# Substitutions in a nanobody against UPF0102 protein GCM10007392_12140

The target was UPF0102 protein GCM10007392_12140 from Saccharospirillum.

Target sequence: MVWRPTKGQAAETLAEQWCVQQGWSPITRNFRVKGGEIDLICLDDNTLVFIEVRQRRSERYGGAGASITAAKQRKLIIAAQQFLQGHREHASRPARFDVITLGRDDDLNWIKSAFTAG

Starting nanobody (VHH), numbered sequentially along the chain: QVQLQESGGGLVQAGGSLRLSCAASGSTFEIINMGWYRQAPGKEREFVAAIFSDGGTEYRDSVKGRFTISRDNAKNTVYLQMNSLKPEDTAVYYCAAFVFRGGGFYFYWGQGTQVTVSS

Structure prediction before any mutation:
Amino acid sequence: MVWRPTKGQAAETLAEQWCVQQGWSPITRNFRVKGGEIDLICLDDNTLVFIEVRQRRSERYGGAGASITAAKQRKLIIAAQQFLQGHREHASRPARFDVITLGRDDDLNWIKSAFTAG
Amino acid sequence: QVQLQESGGGLVQAGGSLRLSCAASGSTFEIINMGWYRQAPGKEREFVAAIFSDGGTEYRDSVKGRFTISRDNAKNTVYLQMNSLKPEDTAVYYCAAFVFRGGGFYFYWGQGTQVTVSS
């Protein structure tokens, strides 16, 4: 059976295309571990970028900016650690967590380092 | 760079307890989380437990209620109290840290400590 993209997969495809336009190298999509998923993983030069892709038809996540809860942040961090334990070629790279939001009319918003140490 | 030093592994009978320790040291870093992963022979390394800078904890379902992660903030040290140990808990336990330094996030691993639970 051949699977066709859904609406969420279309958003991830657009986000990946945008990342390529920035000069980043895509590594994988939809990396799943128990309790979490990372939508897109790219390499920006030597830095691993773990990306949450969101669609915004309305303000369902509230206002602008970082809408990632502490619990979601923890799960994203654990998923990233699981990725790194399985991919030795990336294990010593610096990492960051970005958000790409796709709005109406394919408006794309990029939030670099959506959460940091403080 | 960051160094992780583990201790507390060993041999214990089923139903017994062990306490693992991991101290993080090095220059100019901020700890985001510390925790434990384990790897049994022929299996992939799997998440066990983590504690975050805000005090939040996460556990693998199979250890929840038996293992407790805690930390000493002053020493940048985490502890894993492992109670009601079962033979399936036998593995090398690796300390892991996710830190912020030099404008980026980094993952560090310890060397591992063997935990063996005999039936």
């Amino acid at each position: 059976m051949v699977w066709r993209p859904t609406k969420g997969q279309a958003a991830e495809t657009l986000a990946e295309q945008w990342c390529v336009q920035q000069g980043w190298s895509p590594i994988t999509r939809n990396f799943r571990v128990k309790g979490g998923e990372i939508d897109l993983i790219c390499l920006d030069d030597n830095t691993l970028v773990f990306i949450e892709v969101r669609q915004r038809r309305s303000e369902r996540y509230g206002g602008a900016g970082a809408s990632i809860t502490a619990a979601k942040q923890r799960k994203l961090i654990i998923a990233a650690q699981q990725f790194l334990q399985g991919h030795r070629e990336h294990a010593s790279r610096p990492a960051r967590f970005d958000v790409i939001t796709l709005g109406r009319d394919d408006d794309l918003n990029w939030i670099k380092s959506a959460f940091t140490a403080g | 760079q960051v160094q992780l030093q583990e201790s507390g592994g060993g041999l214990v009978q089923a139903g017994g307890s062990l306490r693992l320790s991991c101290a993080a040291s090095g220059s100019t870093f901020e700890i985001i989380n510390m925790g434990w992963y384990r790897q049994a022979p022929g299996k992939e390394r799997e998440f066990v437990a983590a504690i975050f800078s805000d005090g939040g904890t996460e556990y693998r379902d199979s250890v929840k209620g038996r293992f407790t992660i805690s930390r000493d903030n002053a020493k940048n040290t985490v502890y894993l109290q492992m109670n009601s140990l079962k033979p399936e808990d036998t593995a090398v336990y690796y300390c892991a840290a996710f830190v912020f330094r030099g404008g980026g996030f980094y993952f560090y691993w310890g060397q591992g400590t063997q935990v063996t639970v005999s039936s």

All structures and binding effects described here were computed, and none was measured.

## Trial 1: D54Y and F98N

Following D54Y and F98N, the complex was predicted to be far less stable, and the starting design remained the current lead. D54 in the binder's CDR2 had formed a salt bridge with target R74, while F98 in CDR3 had rested against target I77 and F97. The variant could not be placed reliably, so its contacts were unknown. Losing the charge, the hydrophobic ring or both could have been responsible.

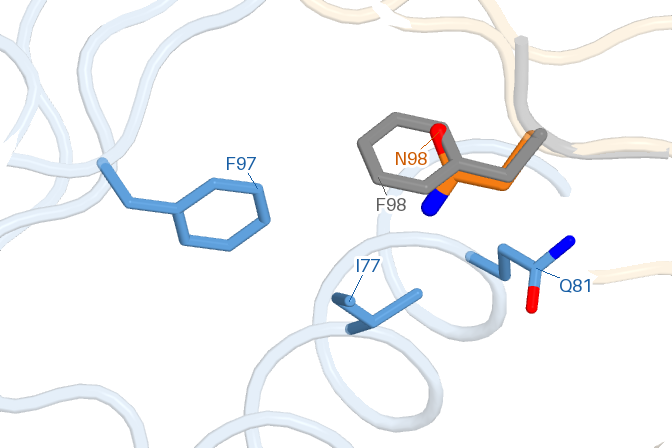
F98N is shown with the variant laid onto the earlier design's pose, the old side chain gray, the new one orange and target I77, Q81 and F97 blue. Only one of the repeated predictions is pictured each time, with dashes for its possible hydrogen bonds; a bond that most other predictions lack is treated as absent in the text.

## Trial 2: G104W and F107N

With G104W and F107N applied in CDR3, predicted binding was greatly enhanced, and the variant became the current lead. G104 had only grazed target A95, whereas the tryptophan lay across target T47, P94 and A95. F107 had packed against target A80, Q81 and L84, and the asparagine instead hydrogen-bonded to Q81. The large ring plausibly buried more surface and the amide gave the target glutamine a polar partner, but neither substitution was tested alone.

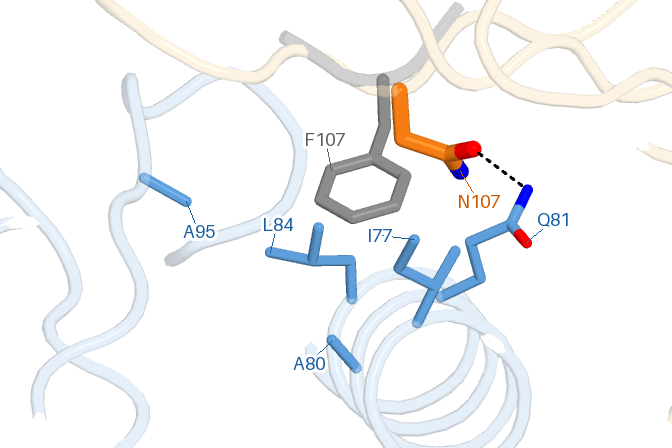
F107N is shown with target A80, Q81 and L84.

## Trial 3: D54E and A96Y

Owing to D54E and A96Y, the modelled complex weakened sharply, and the pair was dropped. E54 kept the salt bridge to target R74. In CDR3, A96 had scarcely reached target Q81, and the much larger tyrosine only brushed target I78 and Q81. These contacts did not explain the size of the loss.

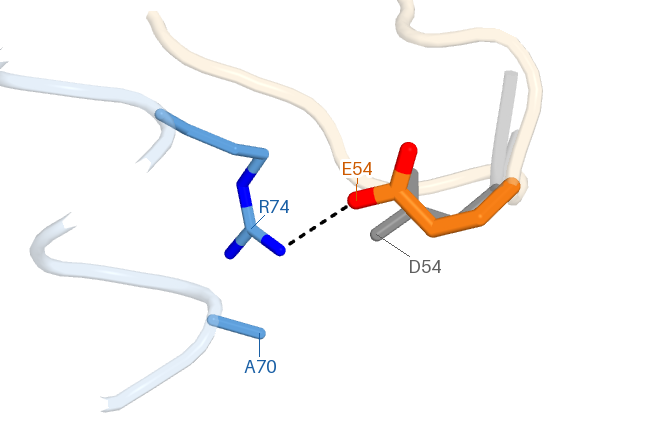
D54E is shown with target A70 and R74.

## Trial 4: G56A and F98L

Following G56A and F98L, the complex was predicted to be about equally stable, so the current lead stood. In CDR2, A56 packed against target R74, which the glycine had hardly touched. F98 had contacted target I77, Q81 and F97, but the leucine retained only Q81. Binder W109 gained a contact with target A91, and binder D54 lost its salt bridge. Gains and losses may have cancelled, so this did not show that leucine alone was harmless.

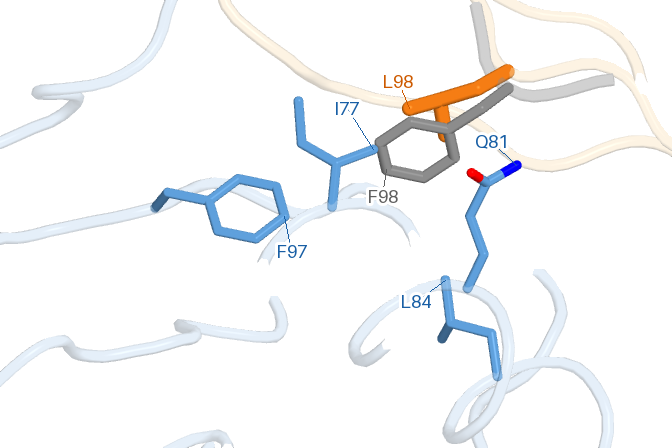
F98L is shown with target I77, Q81, L84 and F97.

## Trial 5: F98Q and F105L

With F98Q and F105L applied, binding was expected to be greatly reduced, and neither was kept. Both substitutions removed CDR3 rings that had met target F97. F105 had also packed against target A95, F115 and T116 and shared a backbone hydrogen bond with A95. No dependable binding arrangement emerged for the variant, perhaps because too little of this hydrophobic patch could still be covered.

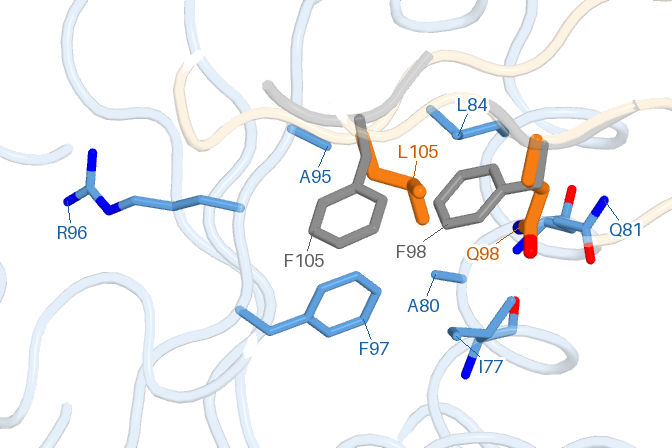
F105L and F98Q are shown laid onto the earlier design's pose, near target I77, Q81, A95 and F97.

## Trial 6: F52I and F105V

Owing to F52I and F105V, the computed complex weakened greatly, leaving the current lead unchanged. F52 in CDR2 had spanned target R74, I77 and I78, while the isoleucine reached only R74. V105 preserved the backbone hydrogen bond and packing with target A95 but lost target F97, F115 and T116. New contacts elsewhere, including a salt bridge from binder D61 to target K34, did not compensate. The smaller, branched side chains apparently lacked the reach of the rings.

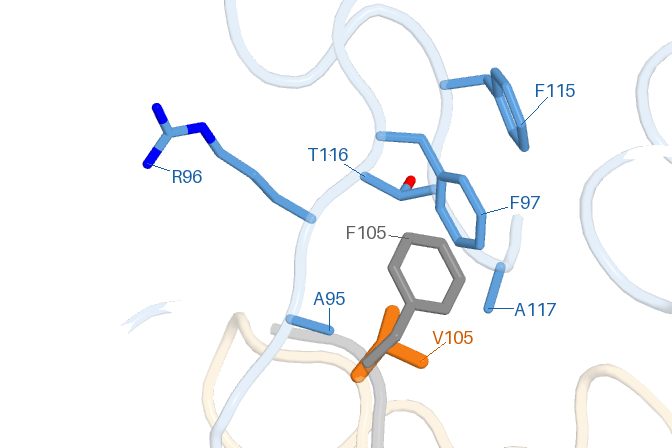
F105V is shown with target A95, F97, F115 and T116.

## Trial 7: N33L and F100I

Following N33L and F100I, the complex was predicted to be more stable, and both entered the current lead. In CDR1, the N33 hydrogen bond to target Q81 gave way to leucine packing against target I77, I78 and Q81. In CDR3, I100 met target T116 and A117 just as the phenylalanine had. Binder Y37 and F98 gained contacts with target Q81 and A80, respectively, and binder D61 formed a salt bridge with target K34. A better hydrophobic match at position 33 was a likely explanation, though it was not isolated.

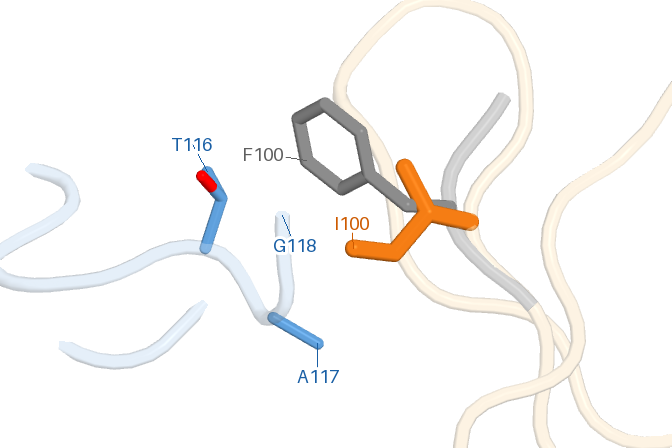
F100I is shown with target T116, A117 and G118.

## Trial 8: D54N and Y59F

With D54N and Y59F applied in CDR2, predicted binding was reduced, and the pair was set aside. The neutral asparagine could not retain the salt bridge to target R74 and found no lasting contact. Y59 had lightly touched target K34, and the phenylalanine, lacking the hydroxyl, made no consistent contact. The missing charge seemed the likelier cause, although the same bridge had disappeared in trial 4 at no net cost.

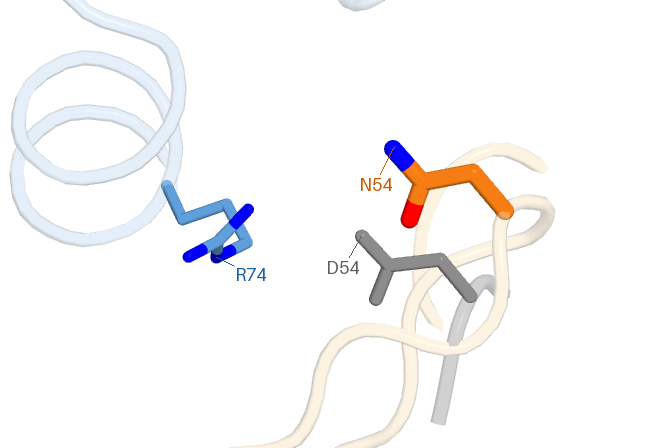
D54N is shown with target R74.

## Trial 9: I32N and F98Y

Owing to I32N and F98Y, the complex was predicted to weaken severely, and the current lead stood. I32 in CDR1 had contacted target I77 and A117, and F98 had sat against target I77, A80 and F97. The variant's position on the target was too uncertain to assign contacts. Both substitutions added polar groups where the partners were nonpolar, which may have made burial costly even though the tyrosine kept a ring.

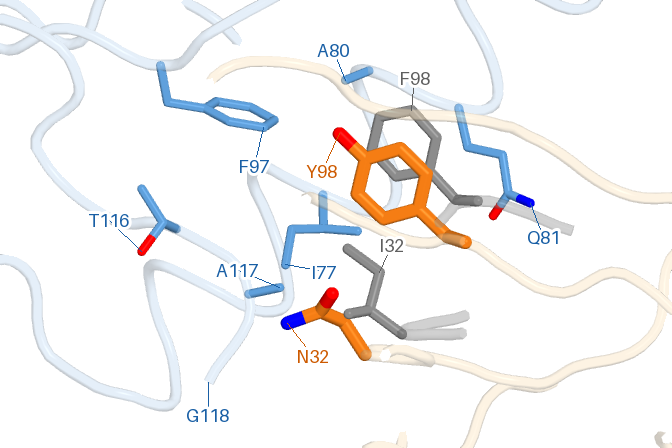
F98Y and I32N are shown with target I77, A80, F97 and A117.

## Trial 10: I32Y and D54N

Following I32Y and D54N, the modelled complex was much less stable, and neither was carried forward. Y32 still met target I77 and hydrogen-bonded to target Q73, but no longer packed against target A117. N54 again lost target R74, which paired with binder E58 instead. Binder L33 lost target I78 and Q81, and binder R60 approached the similarly charged target K34. The bulky tyrosine may have disturbed neighbouring packing.

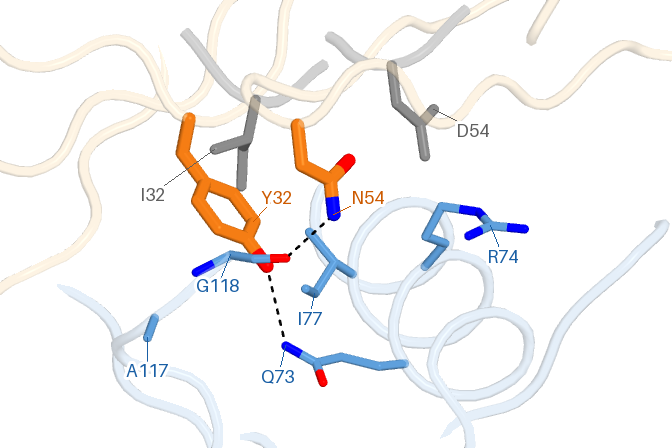
I32Y and D54N are shown with target Q73, R74, I77 and A117.

## Trial 11: L33H and I100N

With L33H and I100N applied, computed binding was greatly reduced, so the current lead was retained. H33 kept target I77 and hydrogen-bonded to target Q81 but lacked the leucine's contact with target I78. N100 only skimmed target A117, where the isoleucine had packed against both T116 and A117. Binder I32, Y37 and F47 also lost contacts. The hydrogen bond apparently could not repay the lost hydrophobic packing.

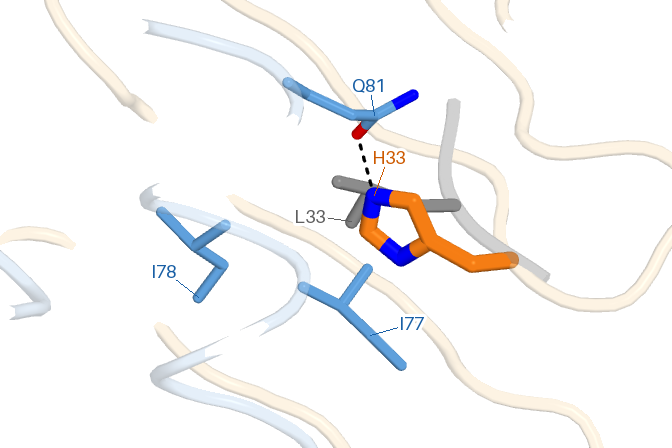
L33H is shown with target I77, I78 and Q81.

## Trial 12: E30R and I100F

Owing to E30R and I100F, the predicted complex strengthened, and this variant became the current lead. In CDR1, E30 had barely reached target A117 and G118, whereas the arginine packed against A117. The restored F100 contacted target T116 but gave up A117. In the binder framework, R45 switched from packing to hydrogen bonding with target Q85, and W109 moved from Q85 to target A91. Arginine may have suited the target's C-terminal end better than a negative side chain, but the gain belonged to the pair.

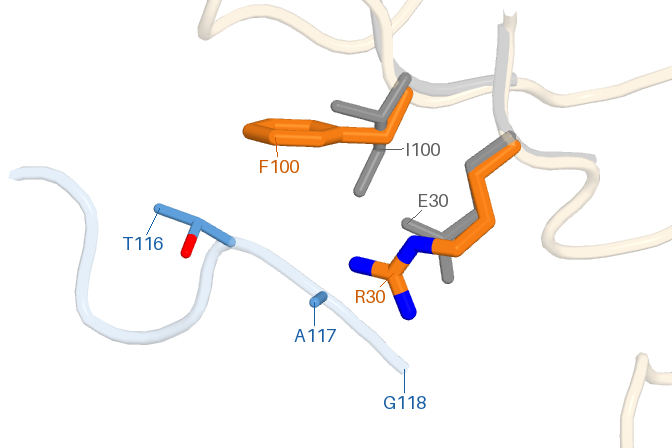
I100F and E30R are shown with target T116, A117 and G118.

## Trial 13: L33D and W104L

Following L33D and W104L, the complex was expected to be less stable, and both were discarded. D33 hydrogen-bonded to target Q81 but lost the leucine's packing, including that against target I77 and I78. W104 had covered target T47, P94 and R96, while L104 reached only P94. Binder Y37 also lost its hold on target Q81. A charge beside nonpolar residues and a smaller side chain at 104 could each have contributed.

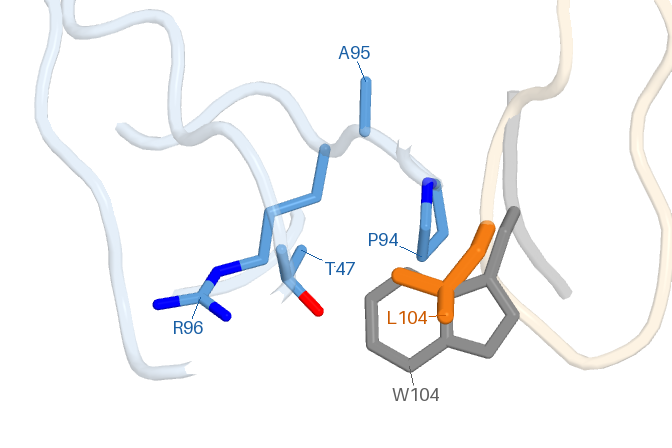
W104L is shown with target T47, P94, A95 and R96.

## Trial 14: E58R and N107R

With E58R and N107R applied, predicted binding fell steeply, and the current lead stayed. In CDR2, R58 kept the contact with target I78 and added a hydrogen bond to the backbone of target K34. N107 had hydrogen-bonded to target Q81 and packed against target L84; the arginine kept that packing and bonded to the backbone of both. However, binder L33 lost target I77 and I78, and binder R30 lost target A117. Accommodating the long side chains may have displaced CDR1.

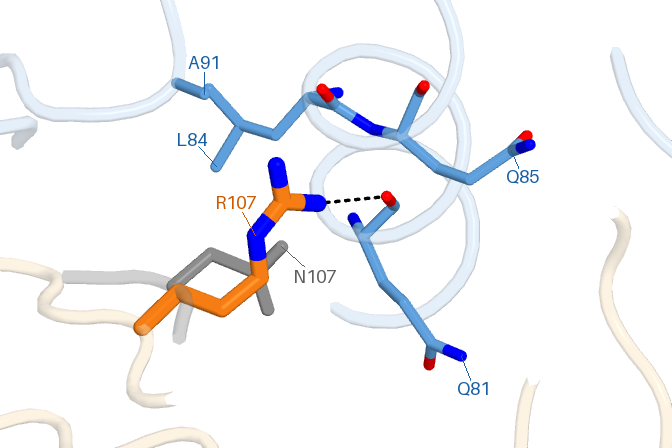
N107R is shown with target Q81, L84, Q85 and A91.

## Trial 15: L33G and F98L

Owing to L33G and F98L, the modelled complex weakened greatly, and the pair was not kept. Glycine left position 33 without a stable contact. F98 had touched target I77, L84 and F97, but the leucine held only I77. New salt bridges from binder E58 to target R74 and K75 did not offset these losses. F98L had been tolerated in trial 4, which cast suspicion on L33G, although the surrounding sequence differed.

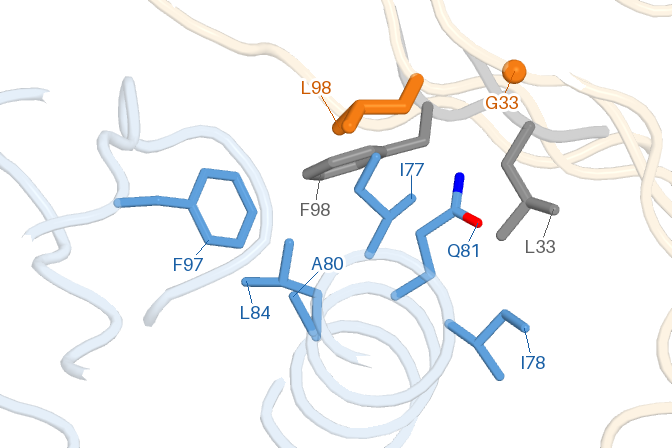
F98L and L33G are shown with target I77, I78, Q81, L84 and F97.

## Trial 16: Y59F and N107Y

Following Y59F and N107Y, the complex was predicted to be less stable, and the current lead held. F59 lost the tyrosine's backbone hydrogen bond with target K34. Y107 packed against target Q81, L84 and Q85 and hydrogen-bonded to Q85 instead of Q81, while binder R45 lost its own bond to Q85. The extra packing may have been worth less than the polar contacts it replaced.

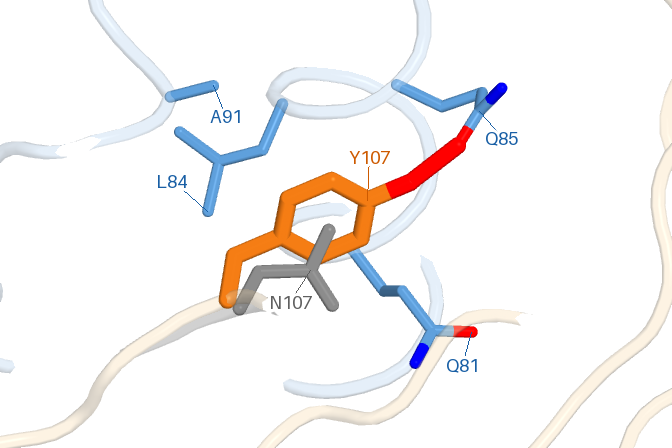
N107Y is shown with target Q81, L84, Q85 and A91.

## The final design and what the predictions favored

The best design overall came from trial 12 and was predicted to bind far better than the start, with a confidently modelled interface. It carried E30R, N33L, G104W and F107N, and position 100 had returned to phenylalanine.

Final sequence: QVQLQESGGGLVQAGGSLRLSCAASGSTFRIILMGWYRQAPGKEREFVAAIFSDGGTEYRDSVKGRFTISRDNAKNTVYLQMNSLKPEDTAVYYCAAFVFRGGWFYNYWGQGTQVTVSS

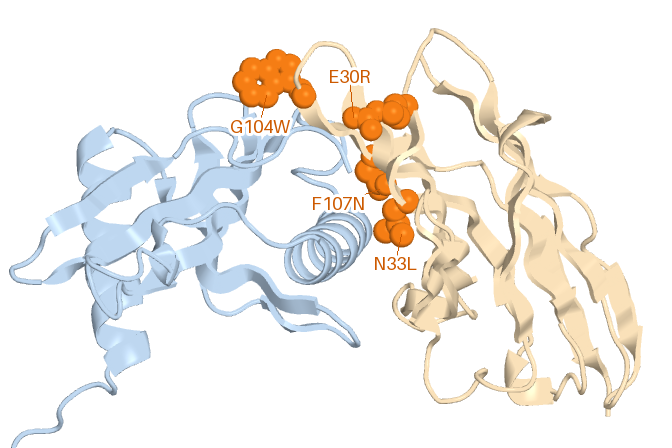
The whole final complex is shown with the target pale blue, the binder pale orange and the side chains that differ from the start as orange spheres.

Because substitutions came in pairs, preferences at single positions were inferences. The predictions chiefly favored hydrophobic cover around target I77 and I78, supplied by aliphatic I32 and L33 and aromatic F47 and F52 on the binder. They also favored large CDR3 rings: F98 and F105 against target F97, and W104 over target T47 and P94. Binder position 100 accepted phenylalanine or isoleucine.

Around this core, the favored polar pairings were binder N107 and Y37 with target Q81, binder R45 with target Q85, binder D54 with target R74, and binder Y59 and D61 with target K34. Binder R30 added packing against target A117.

On the binder, the predictions argued against polar groups at 32, 33, 98 and 100, smaller side chains at 52, 104 and 105, replacing D54 or Y59, tyrosine at 96 or 107, and arginine at 58 or 107. New hydrogen bonds and salt bridges repeatedly failed to make up for lost hydrophobic packing in the core.